Client: The target is an archaeal bis(5'-nucleosyl)-tetraphosphatase [asymmetrical], with this sequence: MEEERSAGAIVFYRAEKILFLILHYSKGHWDFPKGHVEKGETDIAAMLRELKEETGIEDAKIVPKFRETINYFFTENGRKIKKQVVFFLVESGTNNVKLSHEHTDYAWLPYAEAMKKVTFNNARDVLKKAYEFLKQSSLSAFDCKHQ

The starting minibinder is: QREERIYSLAEFRELVSEYPEARRLLDRVIERLRKNGEPLSRYWIVLTEDDDILEFLEEVEEWLREEFPSRQ

Computed backbone of the complex, before any changes:
Amino acid sequence: MEEERSAGAIVFYRAEKILFLILHYSKGHWDFPKGHVEKGETDIAAMLRELKEETGIEDAKIVPKFRETINYFFTENGRKIKKQVVFFLVESGTNNVKLSHEHTDYAWLPYAEAMKKVTFNNARDVLKKAYEFLKQSSLSAFDCKHQ
Amino acid sequence: QREERIYSLAEFRELVSEYPEARRLLDRVIERLRKNGEPLSRYWIVLTEDDDILEFLEEVEEWLREEFPSRQ
């Protein structure tokens, strides 16, 4: 079984409500920004690089102590693959998005709408964990913009 | 035309509940994950209509044996 590793971001923006960034991939599904971890690259470096490439977001504030991993087992072109995606929780200071050619649309959505928008249940599971983490960490989130 | 379907381990166990050989293989997968402190919620199975479930589960179990070998 072949192995792949990606890093991704659950990106949020603070408006009147917390809004989550969901991307529409050219394959037709809605999911978080993510991409392959390159040789010699840390998970965080890969996540930040992919976020900038896919959305143009450069000043990402990583929420400490949030790190969620998803493992998929699937077949692609007759090959059995185990893929791991590590997700970080990231605050964006902007809601401006400049999509790459791999994506055809995006949305900033409150939690309940984002839960309906993501196509796959594994993304839904990770979003739920991110939201619950933010609710428990609300005091520390208030302090992030001064650091 | 073929669609991918994503299952949690719990959903997949329900899917194969009436297929004893597939369920036995899946139970071994789950047991190995649990014994190694792996949260089951981190693991997902993606299938299309073209996938052979038993062959797929055999590959998953083999991967887990390599990743989490027995303590001996």

Consultant: Every structure and every effect of a substitution discussed here comes from computational prediction, with nothing measured.

Client: In round one, does S41D+F56S+W63F reduce the binder's predicted affinity?

Consultant: Yes, it reduces it, so the starting design remains our reference. Binder Phe56 and Trp63 both rest against target Phe73, and Trp63 also hydrogen-bonds to target Glu3. Shrinking them may uncover that ring, but the variant cannot be placed reliably enough to tell.

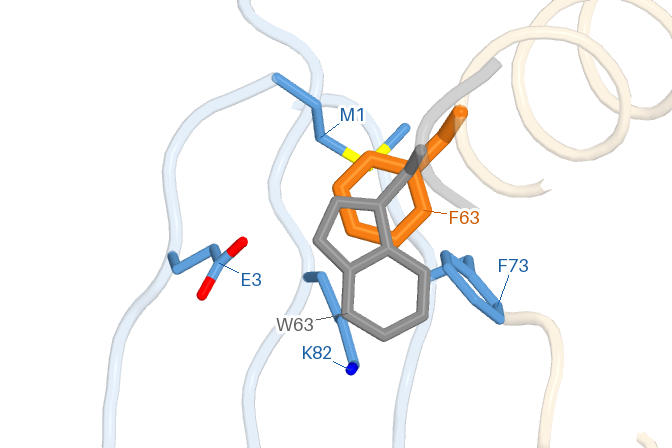
W63F beside target Met1, Glu3, Phe73 and Lys82, with the old side chain gray, the new one orange and target residues blue. Each close-up shows one of several predicted models, with close polar atoms joined by dashes; the text follows the consensus of the predictions, so the two can differ.

Client: How does S41Y+R42L look for binding?

Consultant: Poor; predicted binding deteriorates. In the reference, binder Ser41 only grazes the target, while its loop neighbour Arg42 leans on target Thr69 and makes backbone hydrogen bonds to Asn71. Hydrophobic side chains may suit these polar surroundings badly, though the variant's position is uncertain.

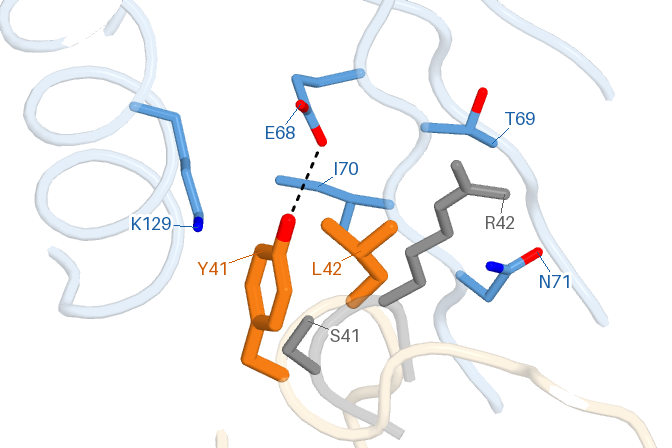
R42L and S41Y with target Glu68, Thr69, Ile70, Asn71 and Lys129.

Client: Does V46I+F56M sacrifice modelled binding strength?

Consultant: No, modelled strength improves, and this becomes the reference. Ile46, on the binder's second strand, keeps valine's backbone pairing with target Phe73 and its packing against Tyr72 and Phe74. Met56, on the binder's third helix, still meets target Phe73, Phe74 and Lys80. The partners are unchanged, so a snugger fit is only a guess.

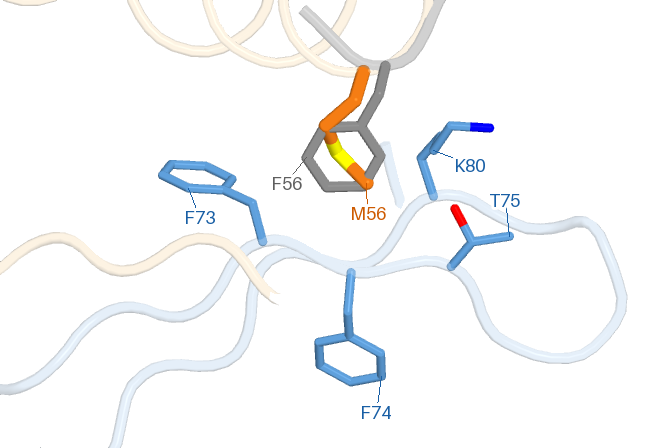
F56M with target Phe73, Phe74, Thr75 and Lys80.

Client: Does E11I+Y43V+E59Q lower the expected affinity?

Consultant: Yes, it is expected to fall sharply, and no dependable complex emerges. In the reference, binder Tyr43 lies against target Asn71 and Phe73, binder Glu59 meets target Lys80, and binder Glu11 is peripheral. Valine probably cannot cover what the tyrosine ring does, although the other substitutions may contribute.

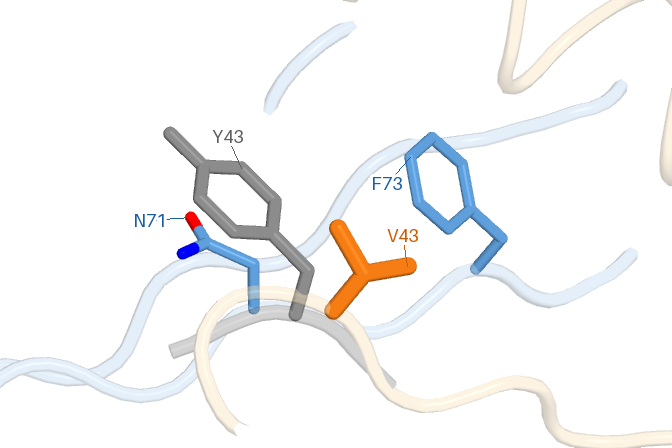
Y43V with target Asn71 and Phe73.

Client: How does R42A+D51N look?

Consultant: Very poor; computed binding deteriorates greatly. Binder Ala42 retains the backbone bonds to target Asn71, but binder Asn51 loses the hydrogen bond that aspartate makes from its loop to target Thr75. Binder Met56 also leaves target Lys80. A charged carboxylate may be the better partner for that threonine.

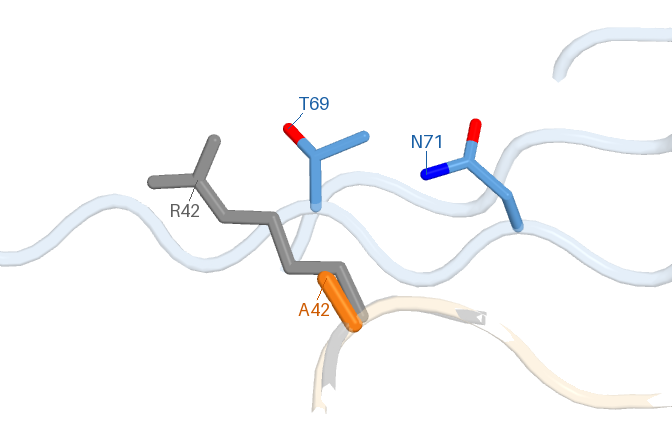
R42A with target Thr69 and Asn71.

Client: Does R42I+I46V+D51E sacrifice predicted strength?

Consultant: Yes, a great deal of it, leaving no trustworthy arrangement to inspect. Valine at binder position 46 simply restores the starting residue, so suspicion also falls on the loops. Binder Ile42 puts a branched hydrophobe in polar surroundings, and Glu51 may be too long to bond with target Thr75.

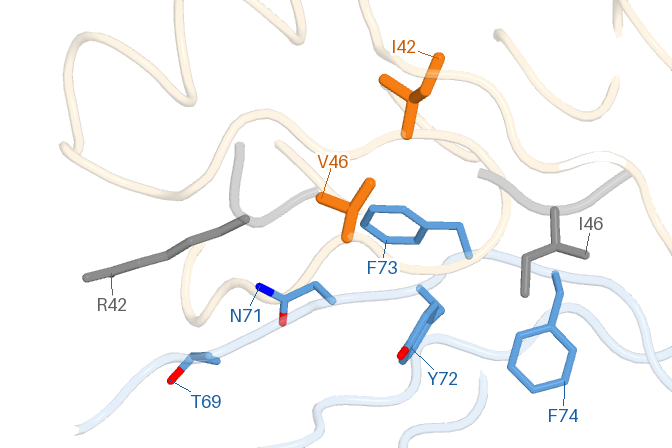
R42I and I46V overlaid on the reference pose, with target Thr69, Asn71, Tyr72, Phe73 and Phe74.

Client: Does I6W+I46N reduce modelled affinity?

Consultant: Yes, it reduces it. Trp6, on the binder's first strand, keeps isoleucine's contacts with target Phe120 and Asn122 and reaches Tyr72, Phe74 and Asn121 too. Binder Asn46, however, keeps only its backbone pairing and stops packing against target Tyr72 and Phe74. A polar amide beside those rings plausibly costs more than tryptophan adds.

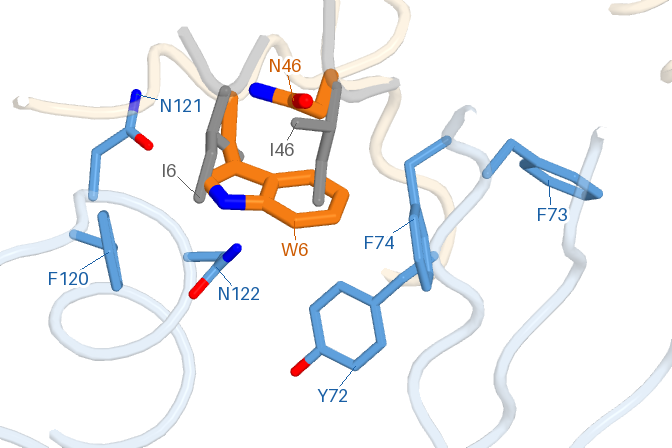
I6W and I46N with target Tyr72, Phe73, Phe74, Phe120, Asn121 and Asn122.

Client: How does Y43A+E59R look for binding?

Consultant: Very poor; predicted binding drops steeply, with no clear placement on the target. Alanine strips away the binder ring that covers target Asn71 and Phe73, echoing the round with Y43V. Binder Arg59 could also be repelled by target Lys80.

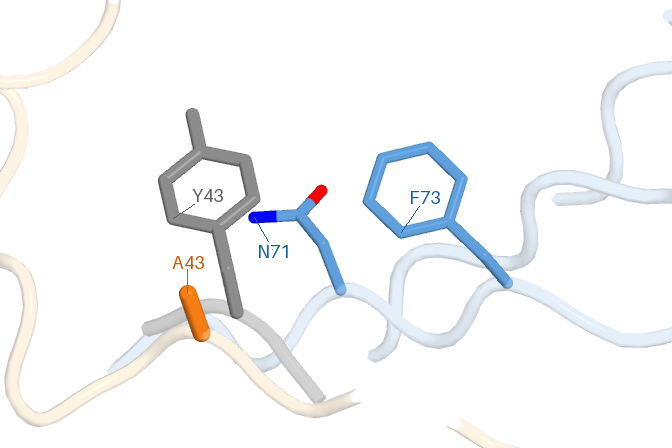
Y43A overlaid on the reference pose, with target Asn71 and Phe73.

Client: Does R42H+D51T+E59D sacrifice computed strength?

Consultant: Yes, computed strength is sacrificed. Binder His42 adds hydrogen bonds to target Glu68 and the Thr69 backbone, and binder Asp59 gains a salt bridge to target Lys80. But binder Thr51 misses target Thr75, and binder Met56 comes away from target Phe73, Phe74 and Lys80. The new polar contacts apparently cannot repay those losses.

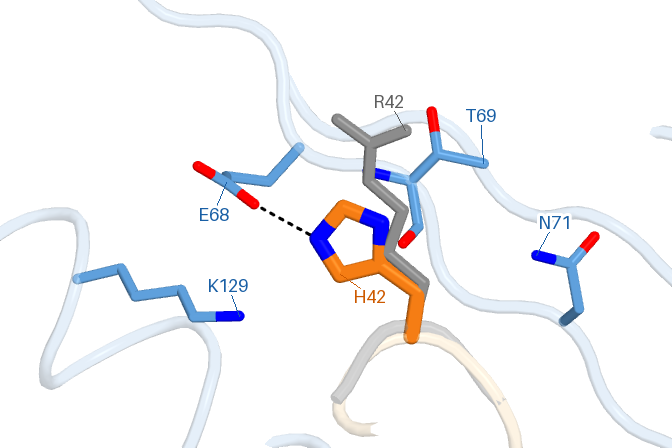
R42H with target Glu68, Thr69, Asn71 and Lys129.

Client: Does R42K+W63N reduce the expected affinity?

Consultant: Yes, by a large margin. Asn63, on the binder's third helix, still reaches target Met1 and Glu3 but gives up tryptophan's packing against Phe73 and Lys82. Binder Met56 also loses target Phe73, and binder Lys42 keeps only part of the bonding to target Asn71. Exposing that phenylalanine is a likely cost.

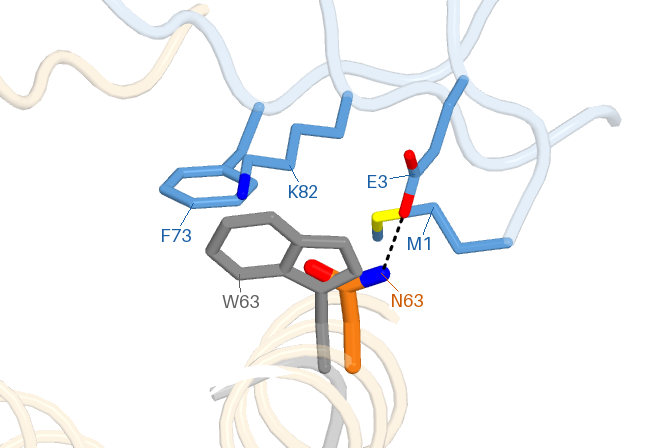
W63N with target Met1, Glu3, Phe73 and Lys82.

Client: How does I6T+Y43S look?

Consultant: Very poor; modelled binding is far weaker, and the binder's placement is unresolved. In the reference, binder Ile6 sits against target Phe120 and Asn122, and binder Tyr43 against target Asn71 and Phe73. Smaller, polar replacements probably weaken both patches.

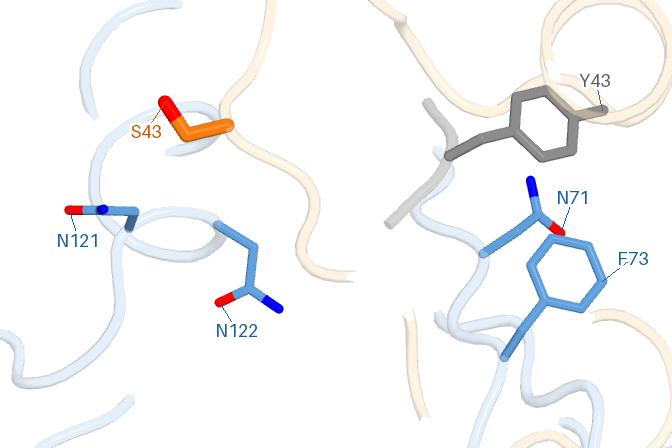
Y43S overlaid on the reference pose, with target Asn71, Phe73, Asn121 and Asn122.

Client: Does Y43W+E59A+W63Y sacrifice predicted strength?

Consultant: No, predicted strength improves, making this the new reference. Binder Trp43 offers target Asn71 and Phe73 a broader ring, and binder Ala59 still touches target Lys80 without needing a charge. Binder Tyr63 preserves packing with target Met1, Phe73 and Lys82, while the hydrogen bond to Glu3 gives way to simple contact. Fuller aromatic cover may explain the gain, but no substitution is isolated.

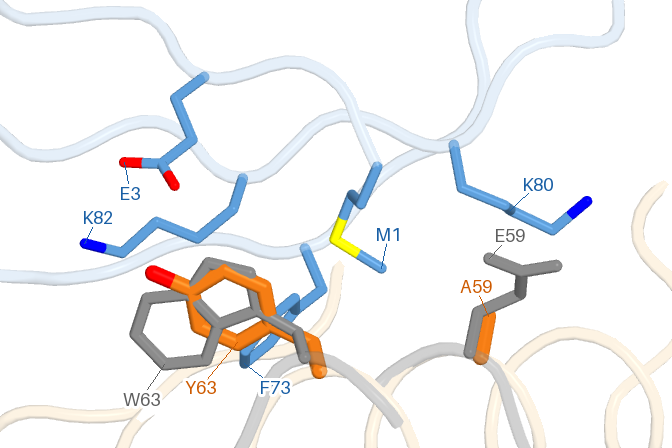
W63Y and E59A with target Met1, Glu3, Phe73, Lys80 and Lys82.

Client: Does R42E+Y63F reduce computed affinity?

Consultant: No, it leaves it about as is, and the reference stands. Binder Phe63 has the same partners as tyrosine, suggesting the hydroxyl is dispensable. Binder Glu42 brings a like charge near target Glu68 yet keeps its backbone pairing with Asn71, which may matter more here.

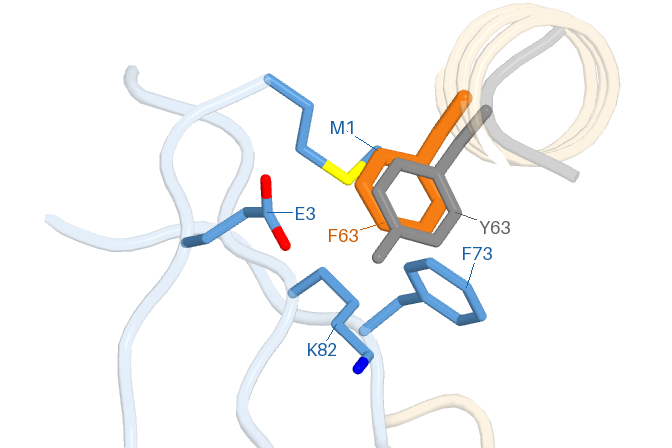
Y63F with target Met1, Glu3, Phe73 and Lys82.

Client: How does I45L+E55R+Y63F look for binding?

Consultant: Unremarkable, with predicted binding essentially unchanged, so none is kept. Binder Arg55 forfeits glutamate's salt bridge to target Lys80. Meanwhile binder Leu45 settles against target Phe73, which isoleucine only brushes, and binder Arg42 gains a salt bridge to target Glu68. Binder Phe63 again packs like tyrosine. The gains and the loss may cancel.

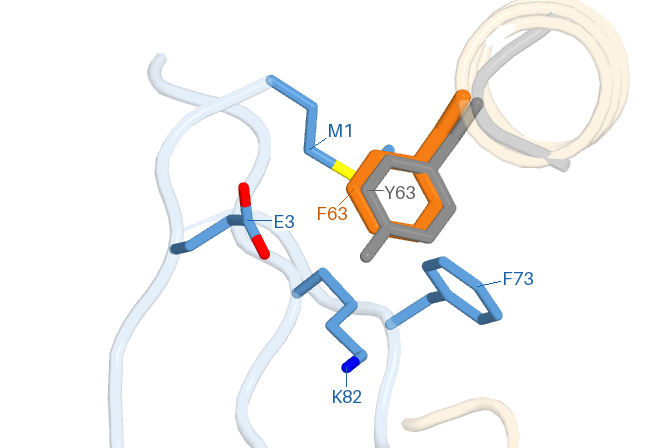
Y63F beside target Met1, Glu3, Phe73 and Lys82.

Client: Does L9F+W44I sacrifice modelled strength?

Consultant: No, modelled strength improves, and both enter the reference. Phe9, on the binder's first helix, reaches target Phe73, whereas leucine has no lasting contact. Binder Ile44 sheds tryptophan's contacts with target Ile70, Asn121 and Asp125 but retains Tyr72, Asn122 and the backbone pairing. Binder Arg42 now forms salt bridges with target Glu68 and Asp125, perhaps using the vacated room. Either substitution could be responsible.

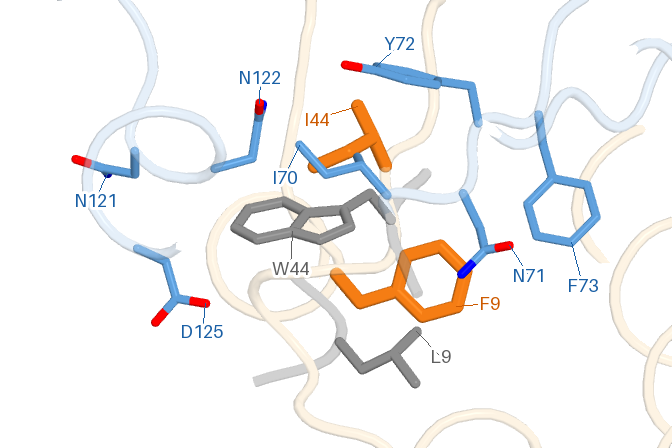
W44I and L9F with target Ile70, Asn71, Tyr72, Phe73, Asn121, Asn122 and Asp125.

Client: Does S41H+I44M reduce predicted affinity?

Consultant: Yes, it reduces it. Binder His41 hydrogen-bonds to target Asp125, which serine scarcely reaches, and binder Met44 keeps isoleucine's backbone bonds and packing with target Tyr72 and Asn122. The contacts don't explain the decline.

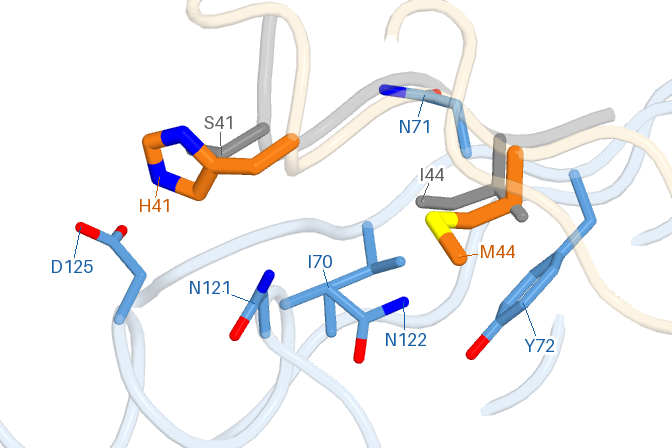
I44M and S41H with target Ile70, Asn71, Tyr72, Asn121, Asn122 and Asp125.

Client: Which design comes out best overall?

Consultant: The one from round fifteen, carrying L9F+Y43W+W44I+V46I+F56M+E59A+W63Y. It is predicted to bind far better than the start, with a confidently modelled interface. Its sequence is: QREERIYSFAEFRELVSEYPEARRLLDRVIERLRKNGEPLSRWIIILTEDDDILEMLEAVEEYLREEFPSRQ

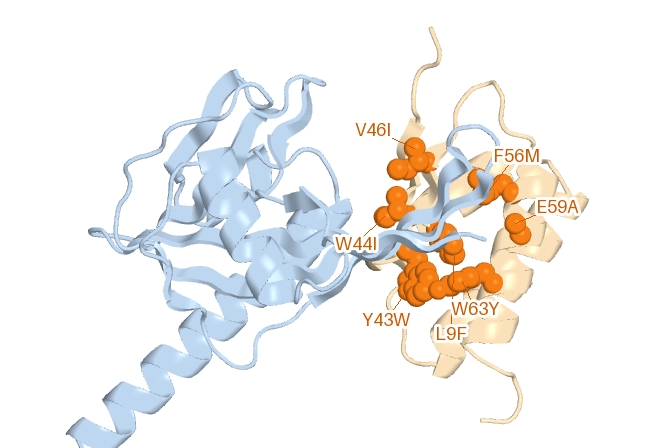
The whole final complex, with the target pale blue, the binder pale orange and side chains that differ from the start as orange spheres.

Client: What does this target want from a binder?

Consultant: The predictions favor a strand whose backbone, at binder positions 42, 44 and 46, pairs with target Asn71 and Phe73. Around the target's Phe73 ring they favor a hydrophobic cluster: aromatics at binder positions 9, 43 and 63, supported by Val60 and Leu64. Isoleucines at binder positions 44 and 46, with methionine at 56, together cover target Tyr72 and Phe74, while binder Ile6 meets target Phe120.

At the edges, they favor keeping binder Asp51 for target Thr75, although every replacement comes with a change at binder position 42. Binder Arg42 and Glu55 supply salt bridges but look more negotiable, since each has its charge reversed in a round with little predicted effect.

The things to avoid are small side chains at binder position 43 and small polar ones at 46, 56 or 63, bearing in mind that these lessons all come from combined substitutions. Extra hydrogen bonds do not reliably improve predicted binding, especially when packing against the target's aromatic rings is lost.